# Mutating an antibody against a DUF2922 protein

The surface this antibody covers combines a strand, a helix with exposed hydrophobic side chains, and neighbouring loops that offer backbone hydrogen bonds. It belongs to a DUF2922 domain-containing protein from Allisonella histaminiformans.

Target sequence: MAETKKLKMVFSTDANTHLNLTIPNPKEGLTLAGAREAATSMIPVLMTSKGAKAAALDRAVLVTTTEEELQ

Starting antibody Fv: VH: QVQLVQSGPEVKKPGASVKVSCKASGYFGDIGGISWVRQAPGQGLEWLGWIMPNTGETNYAQKFQGRVTMTTDTSTSTASMELRSLRSDDTAVYYCARRLPFTIPEEPPLEISLLDPWGQGTLVTVSS VL: DIQMTQSPVSLSASVGDRVTITCRASQSIGKNLNWYQQKPGRAPKLLIYYASLPRTGGPSRFSGRGSETEFSLTISSLQPEDFATYYCQQTNKYPTTFGQGTKLEIK

This is the structural model for those sequences.
Amino acid sequence: MAETKKLKMVFSTDANTHLNLTIPNPKEGLTLAGAREAATSMIPVLMTSKGAKAAALDRAVLVTTTEEELQ
Amino acid sequence: QVQLVQSGPEVKKPGASVKVSCKASGYFGDIGGISWVRQAPGQGLEWLGWIMPNTGETNYAQKFQGRVTMTTDTSTSTASMELRSLRSDDTAVYYCARRLPFTIPEEPPLEISLLDPWGQGTLVTVSS
Amino acid sequence: DIQMTQSPVSLSASVGDRVTITCRASQSIGKNLNWYQQKPGRAPKLLIYYASLPRTGGPSRFSGRGSETEFSLTISSLQPEDFATYYCQQTNKYPTTFGQGTKLEIK
Repeated sequence: MAETKKLKMVFSTDANTHLNLTIPNPKEGLTLAGAREAATSMIPVLMTSKGAKAAALDRAVLVTTTEEELQ
Repeated sequence: QVQLVQSGPEVKKPGASVKVSCKASGYFGDIGGISWVRQAPGQGLEWLGWIMPNTGETNYAQKFQGRVTMTTDTSTSTASMELRSLRSDDTAVYYCARRLPFTIPEEPPLEISLLDPWGQGTLVTVSS
Repeated sequence: DIQMTQSPVSLSASVGDRVTITCRASQSIGKNLNWYQQKPGRAPKLLIYYASLPRTGGPSRFSGRGSETEFSLTISSLQPEDFATYYCQQTNKYPTTFGQGTKLEIK
């Protein structure tokens, strides 16, 4: 059974919009506190294509995908 | 804020090995990875590879395959790069940088990978 | 490997000038291109990612554009702190590769 994890993040912007992104291979056992620290490290980089700047993390979701080969 | 602080300069003879360390202050290892890039005197930038602390996965440039080993120690927030069988043309400043891969789910999805921030660099001099 | 060719290799300009630096890829890379600024004795700093997206906190006078094989970085009004070497980087295929750099000098 193969298992992969992704971290979805939703940021609010300074234009009252949202920026969604996903990050591959988050730390095993990542907590909300850890996700908030990661988000804080990203905010200085993130901007939408329309020039809105990321301001705060609204949501963080750990998405687990499992694949099982049928026999 | 993330800051990357590298070990001090090294002087080595041909045939020796060097290990350069890169310590992160603040955030390390929950997402993203560490890339290593070098710059020979008066020259441009050359990528050596990256490591993902969360999985231990590495990806080395073929030019350095067999000579380079990258490791991390999450308990000390430290990444290390070892380059073996040194030659005089390995003389360079070696940088670590945070590799941040992410996808923006537009149509089509934007697949992004960038280096930010960078360490201050470590001069490695290889001379007889 | 994907070869990245920058032009010009160097140029001189005055404070207040508008300058454009170009970067050409040996094969299509979509928009998988970043721009970095490096001052002497300093580490590179990210300016632009994904061809045109500015790093937050960077000066607004820097803009990037292009896709596939042709890219440019434009500085709309040069400031004294902009005199540096600029590198493009493709992230489309391993090994990720950099252009040879464009040195921007004061006239």

Binder residues are marked HC (heavy chain) or LC (light chain), unmarked residues are the target's, and numbering is sequential along each chain. Every structure and binding outcome here is computed rather than measured. Each step mutates the incumbent, the best design so far.

## HC Asp30→Lys, HC Arg98→Tyr and HC Leu114→Tyr

HC Asp30 forms a salt bridge with Lys27, HC Arg98 hydrogen-bonds to Ser41, and HC Leu114 touches Val45. Will lysine and two tyrosines, respectively, let the binder engage more strongly?

No, predicted binding is far weaker. No reliable pose emerges, so contacts cannot explain the loss.

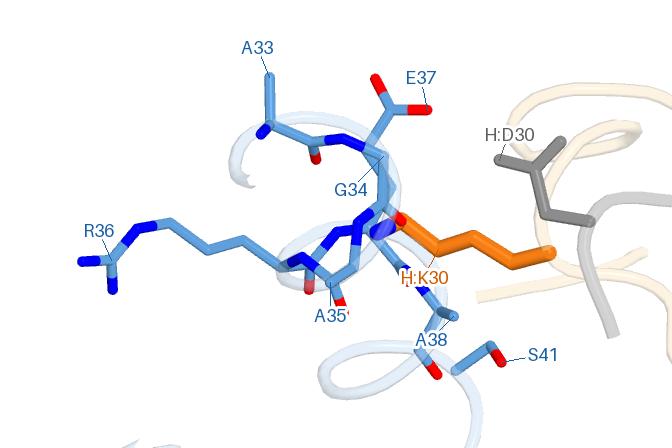
HC Asp30→Lys overlaid on the earlier pose near Glu37 and Ala38, with the old side chain gray, the new one orange and target residues blue. Dashes in these pictures mark polar contacts in a single prediction; only those that persist from model to model count as bonds in the text.

## HC Ile31→Leu, LC Tyr49→Phe and LC Arg55→Ser

HC Ile31 sits against Ile23, Ala38 and Met42. LC Tyr49 hydrogen-bonds to the backbone of Val45 and Met47, and LC Arg55 to that of Pro44. How would affinity compare with leucine, phenylalanine and serine in their places?

Predicted affinity is far lower. The pose is uncertain, though removing hydrogen-bonding groups from the light chain may contribute.

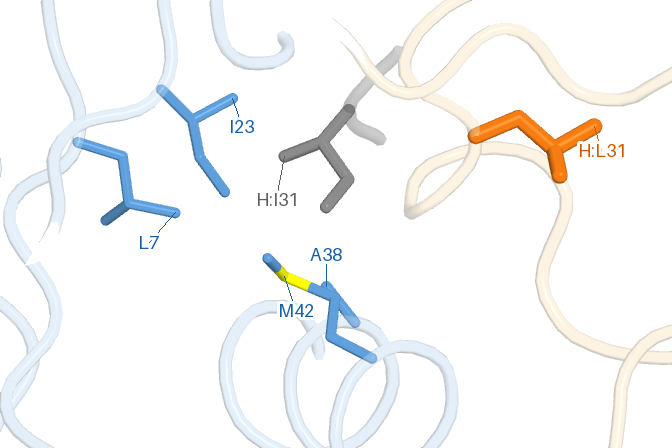
HC Ile31→Leu overlaid on the earlier pose, beside Leu7, Ile23, Ala38 and Met42.

## HC Asp30→Trp, HC Asn54→Gln and LC Tyr49→Ile

HC Asp30 touches Lys27 and Leu30, HC Asn54 meets Asn25 through Lys27, and LC Tyr49 rests on Val45. Does this trio of mutations improve recognition?

No, modelled recognition is about the same, and the incumbent stays. The pose shifts: HC Trp30 finds no stable partner, HC Gln54 meets Pro24 and Asn25, and LC Ile49 touches Val45 and Met47. New contacts may offset losses such as HC Thr103's backbone bond to Thr22.

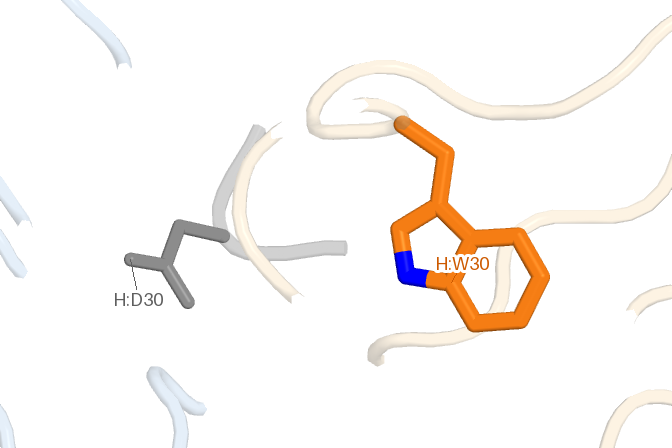
HC Asp30→Trp, with the old binder overlaid on the new pose and no target residue close enough to draw.

## HC Phe102→Asn, LC Pro54→Met and LC Thr56→Trp

HC Phe102 lies against Leu21 and Leu46, LC Pro54 touches Met47, and LC Thr56 bonds to the backbone from Pro44 to Leu46. What is the net effect of these mutations?

A large predicted loss in binding, with no dependable pose. Lost hydrophobic contact or crowding by tryptophan could be responsible, but neither is tested separately.

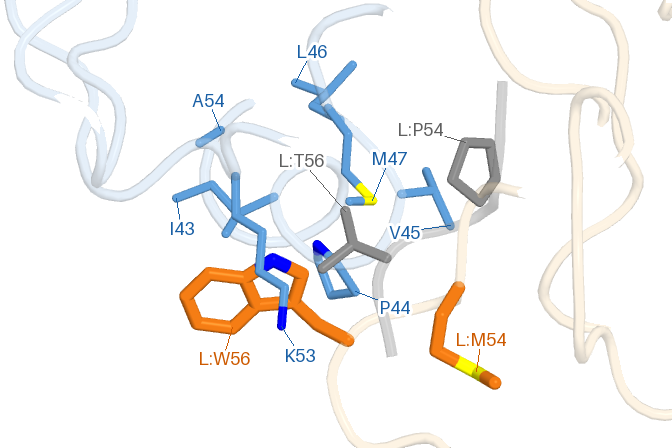
LC Thr56→Trp and LC Pro54→Met beside Pro44, Val45, Leu46, Met47 and Lys53.

## HC Met52→Asn

HC Met52, in the second heavy-chain binding loop, makes no lasting target contact. Will asparagine strengthen engagement?

Yes, predicted binding is stronger, and this becomes the incumbent. HC Asn52 hydrogen-bonds to the backbone of Asn25, suggesting that a short polar group suits this loop. Elsewhere, HC Phe102 gains contact with Val45, while HC Tyr27 loses Glu37 and Ser41.

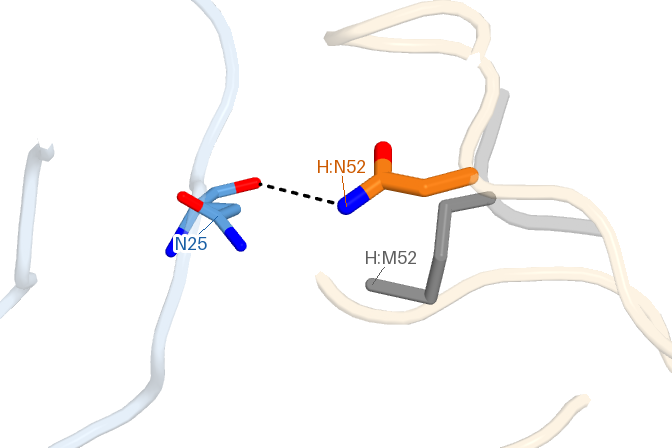
HC Met52→Asn beside Asn25.

## LC Arg55→Tyr

LC Arg55 now leans on Pro44. Imagine a binder differing only by tyrosine here: how would its affinity compare?

Computed affinity is far lower, and no trustworthy pose remains. Serine also appeared here in a losing combination, so arginine's reach or charge may matter.

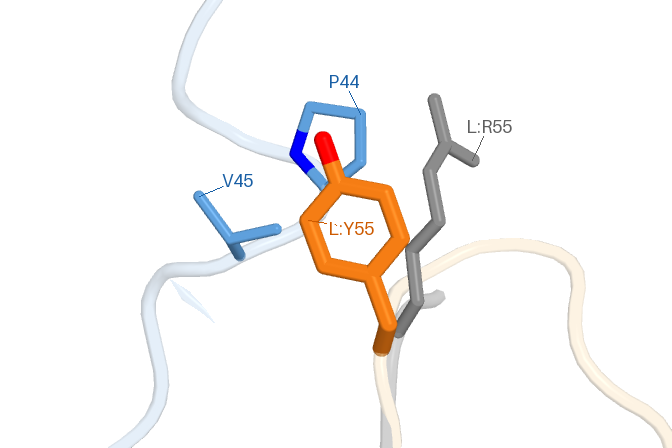
LC Arg55→Tyr overlaid on the earlier pose, near Pro44 and Val45.

## HC Asp30→Ala, HC Ile31→Val and HC Pro105→Glu

HC Asp30 pairs with Lys27, HC Ile31 touches Ile23, Ala38 and Met42, and HC Pro105 rests on Asn20. Do alanine, valine and glutamate improve recognition?

Yes, predicted recognition improves greatly, and all three carry forward. HC Ala30 gives up the salt bridge but keeps a backbone bond to Lys27, while HC Val31 retains Ile23 and Ala38. HC Glu105 bonds backbone to backbone with Asn20 and hydrogen-bonds to Thr22, and neighbouring HC Glu106 reaches Thr48 and Ser49.

Replacing proline frees a backbone NH to pair with the target strand. That is a plausible cause, although no mutation can take sole credit.

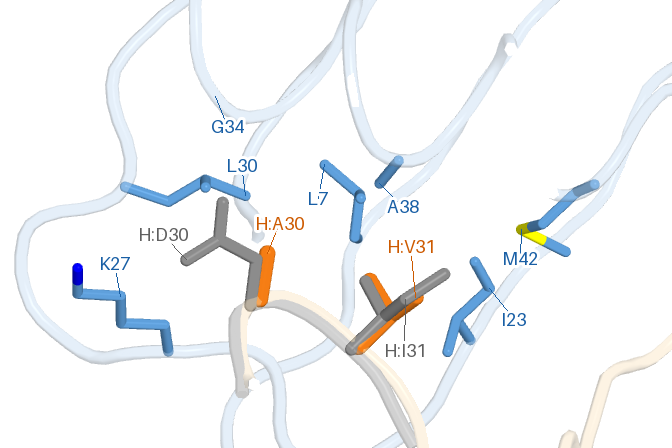
HC Ile31→Val and HC Asp30→Ala among Ile23, Lys27, Leu30, Ala38 and Met42.

## HC Leu100→Val

HC Leu100, in the long third heavy-chain loop, presses against Met42 on the helix. What is the net effect of shortening it to valine?

A large loss in modelled binding. HC Val100 only grazes Met42, so hydrophobic character apparently needs leucine's reach to be useful here.

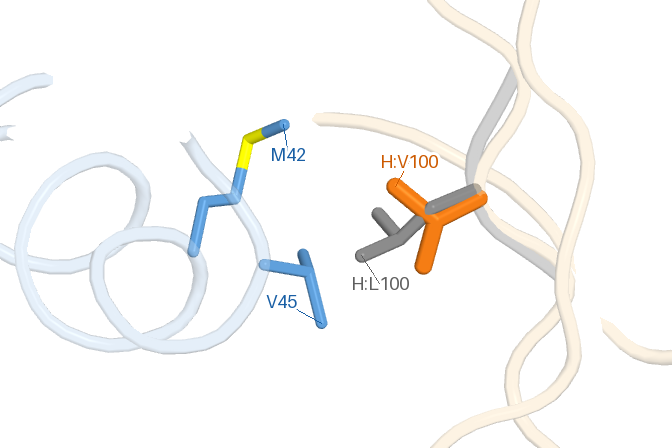
HC Leu100→Val near Met42 and Val45.

## HC Glu105→Ala

HC Glu105 hydrogen-bonds with Asn20 and Thr22 along the strand. Will alanine let the binder engage more strongly?

No, predicted binding is about as strong, and glutamate stays. HC Ala105 loses the Thr22 bond but keeps the backbone pairing with Asn20, suggesting that the glutamate side chain contributes little.

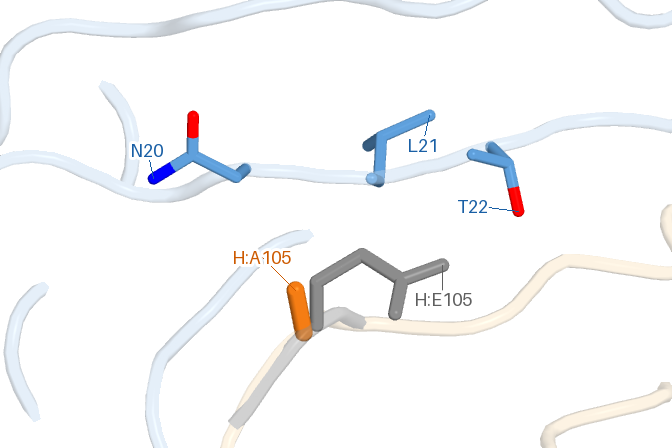
HC Glu105→Ala alongside Asn20, Leu21 and Thr22.

## HC Pro101→Asn, HC Glu111→His and LC Leu53→Arg

HC Pro101 touches Pro24, HC Glu111 has no regular target partner, and LC Leu53 touches Met47. How would affinity compare after these mutations?

Predicted affinity is higher, making this the incumbent. LC Arg53 stays against Met47 and adds hydrogen bonds to its backbone and to Ser49. HC Asn101 merely brushes Ile23 and Pro24, and HC His111 makes no consistent contact. The arginine offers the most visible explanation, but its effect is not isolated.

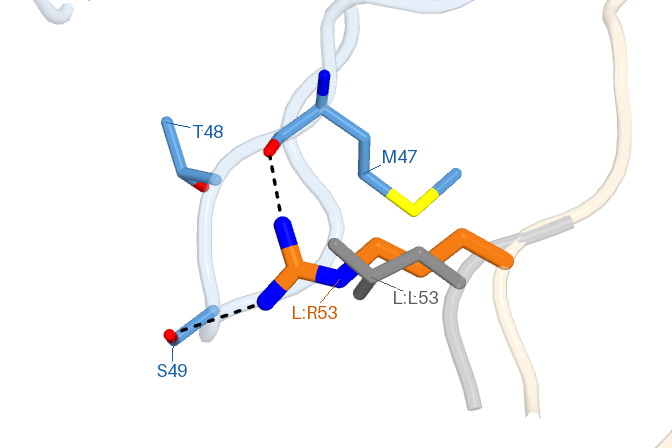
LC Leu53→Arg beside Met47, Thr48 and Ser49.

## HC Tyr27→Arg, HC Arg98→Tyr and HC Glu105→Gln

HC Tyr27 lies across Lys27, Leu30, Gly34 and Glu37. HC Arg98 bonds to Ser41, and HC Glu105 to Asn20 and Thr22. Do arginine, tyrosine and glutamine improve recognition?

No, computed recognition worsens. HC Arg27 forms a salt bridge with Glu37 but approaches the similarly charged Lys27. HC Tyr98 loses the Ser41 bonds, while HC Gln105 preserves the strand contacts. The first two mutations therefore seem the likelier causes.

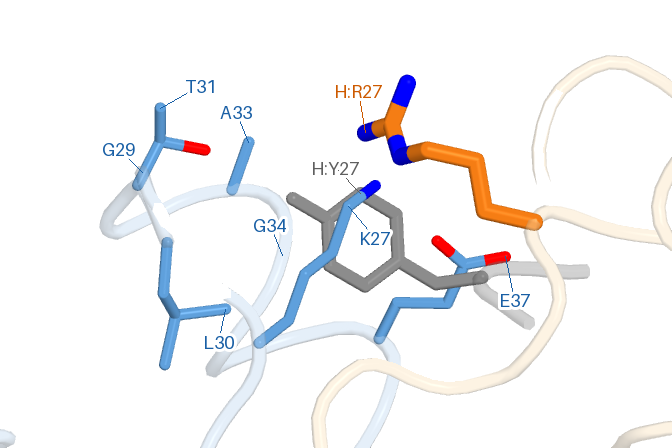
HC Tyr27→Arg near Lys27, Leu30, Gly34 and Glu37.

## HC Phe28→Thr, HC Glu106→Asp and LC Tyr49→Glu

HC Phe28 lacks a persistent contact, HC Glu106 meets Thr48 and Ser49, and LC Tyr49 bonds to the backbone of Val45 and Leu46. What is the net effect of this combination?

Essentially none is predicted, so the incumbent stays. HC Thr28 skims Lys27 and Glu37, HC Asp106 still bonds to Ser49, and LC Glu49 touches Val45 without the backbone bonds. The surviving contacts appear sufficient.

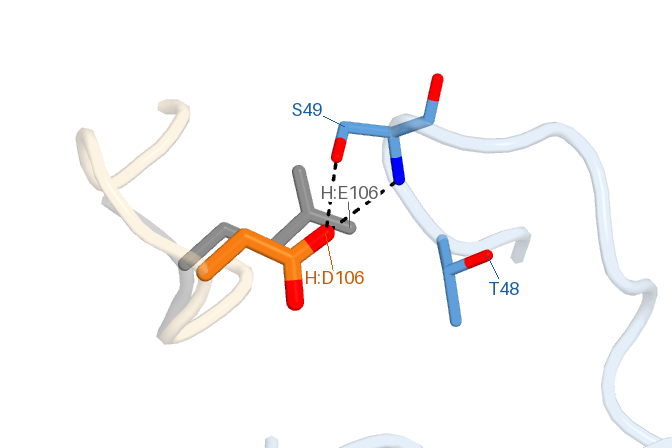
HC Glu106→Asp beside Thr48 and Ser49.

## LC Tyr49→Ile

LC Tyr49, a framework residue, rests on Val45 and bonds to the nearby target backbone. Will isoleucine alone strengthen engagement?

No, modelled binding is about as strong, and tyrosine stays. LC Ile49 keeps only the Val45 contact, which suggests that tyrosine's hydrogen bonds are dispensable.

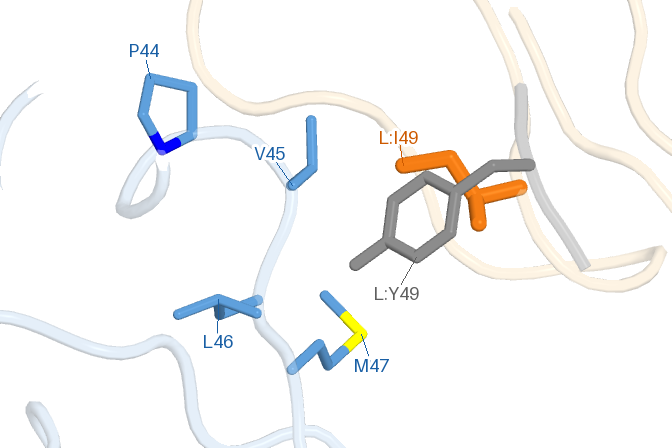
LC Tyr49→Ile beside Pro44, Val45, Leu46 and Met47.

## HC Tyr27→Arg, HC Asn54→Leu and HC Leu114→Val

HC Tyr27 covers the patch between Lys27 and Glu37, HC Asn54 bonds to Asn25's backbone, and HC Leu114 touches Val45. How would affinity compare with arginine, leucine and valine?

Expected affinity is far lower. HC Arg27 again approaches Lys27, now without a compensating salt bridge. HC Leu54 touches Lys27 but loses the Asn25 bond, and HC Thr55 also lets go of Asn25. HC Val114 retains Val45. Charge repulsion and a looser hold on the Asn25 loop may both contribute.

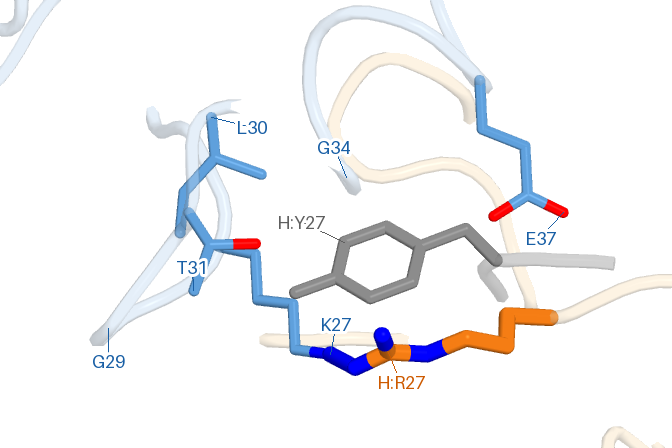
HC Tyr27→Arg with Lys27, Leu30, Gly34 and Glu37.

## HC Gly29→Gln

HC Gly29 scarcely reaches Lys27. Does glutamine improve recognition?

No, predicted recognition is roughly unchanged, and glycine stays. HC Gln29 settles against Lys27, but contact with a flexible lysine probably adds little.

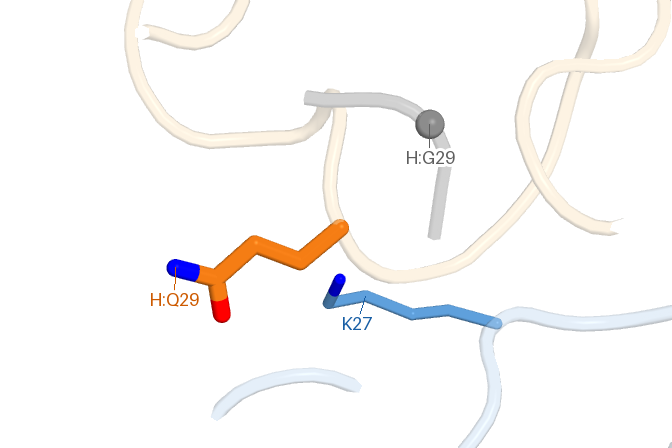
HC Gly29→Gln beside Lys27.

## What this target wants from a binder

The best design carries HC Asp30→Ala, HC Ile31→Val, HC Met52→Asn, HC Pro101→Asn, HC Pro105→Glu, HC Glu111→His and LC Leu53→Arg. It is predicted to bind far better than the start, with a confidently modelled interface.

Final sequence: VH: QVQLVQSGPEVKKPGASVKVSCKASGYFGAVGGISWVRQAPGQGLEWLGWINPNTGETNYAQKFQGRVTMTTDTSTSTASMELRSLRSDDTAVYYCARRLNFTIEEEPPLHISLLDPWGQGTLVTVSS VL: DIQMTQSPVSLSASVGDRVTITCRASQSIGKNLNWYQQKPGRAPKLLIYYASRPRTGGPSRFSGRGSETEFSLTISSLQPEDFATYYCQQTNKYPTTFGQGTKLEIK

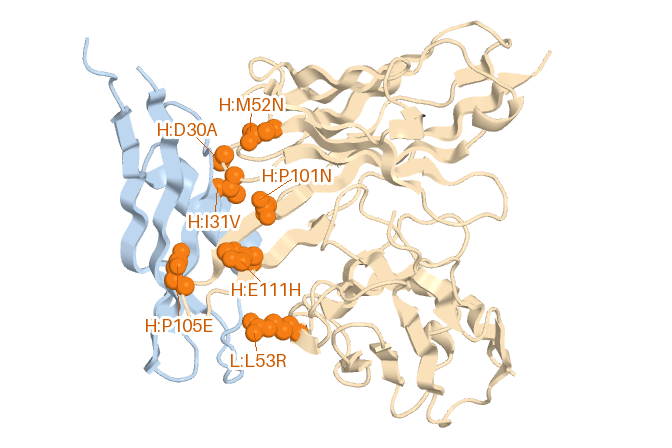
The final complex, with the target pale blue, the binder pale orange and mutated side chains as orange spheres.

Along the strand, the predictions favor backbone pairing from HC Thr103 to Thr22 and from HC position 105 to Asn20, where glutamate and alanine serve about equally. Around Met42, Val45 and Leu46, they favor hydrophobic side chains with reach: HC Leu100 and probably HC Phe102. Small residues at HC 30 and 31 belong to the combination with the largest predicted gain.

Near Asn25, the predictions favor asparagine at HC 52, although its hydrogen bond is absent from the final model, and probably an amide at HC 54. They also support keeping LC Arg55 against Pro44 and, less directly, HC Arg98 at Ser41, LC Thr56 at Pro44, and LC Arg53 at Met47 and Ser49. LC 49 and HC 29 tolerate some change.

The clearest mutations to avoid are HC Leu100→Val and LC Arg55→Tyr. Arginine at HC 27 and tyrosine at HC 98 also look unfavorable, though both appear only in combinations.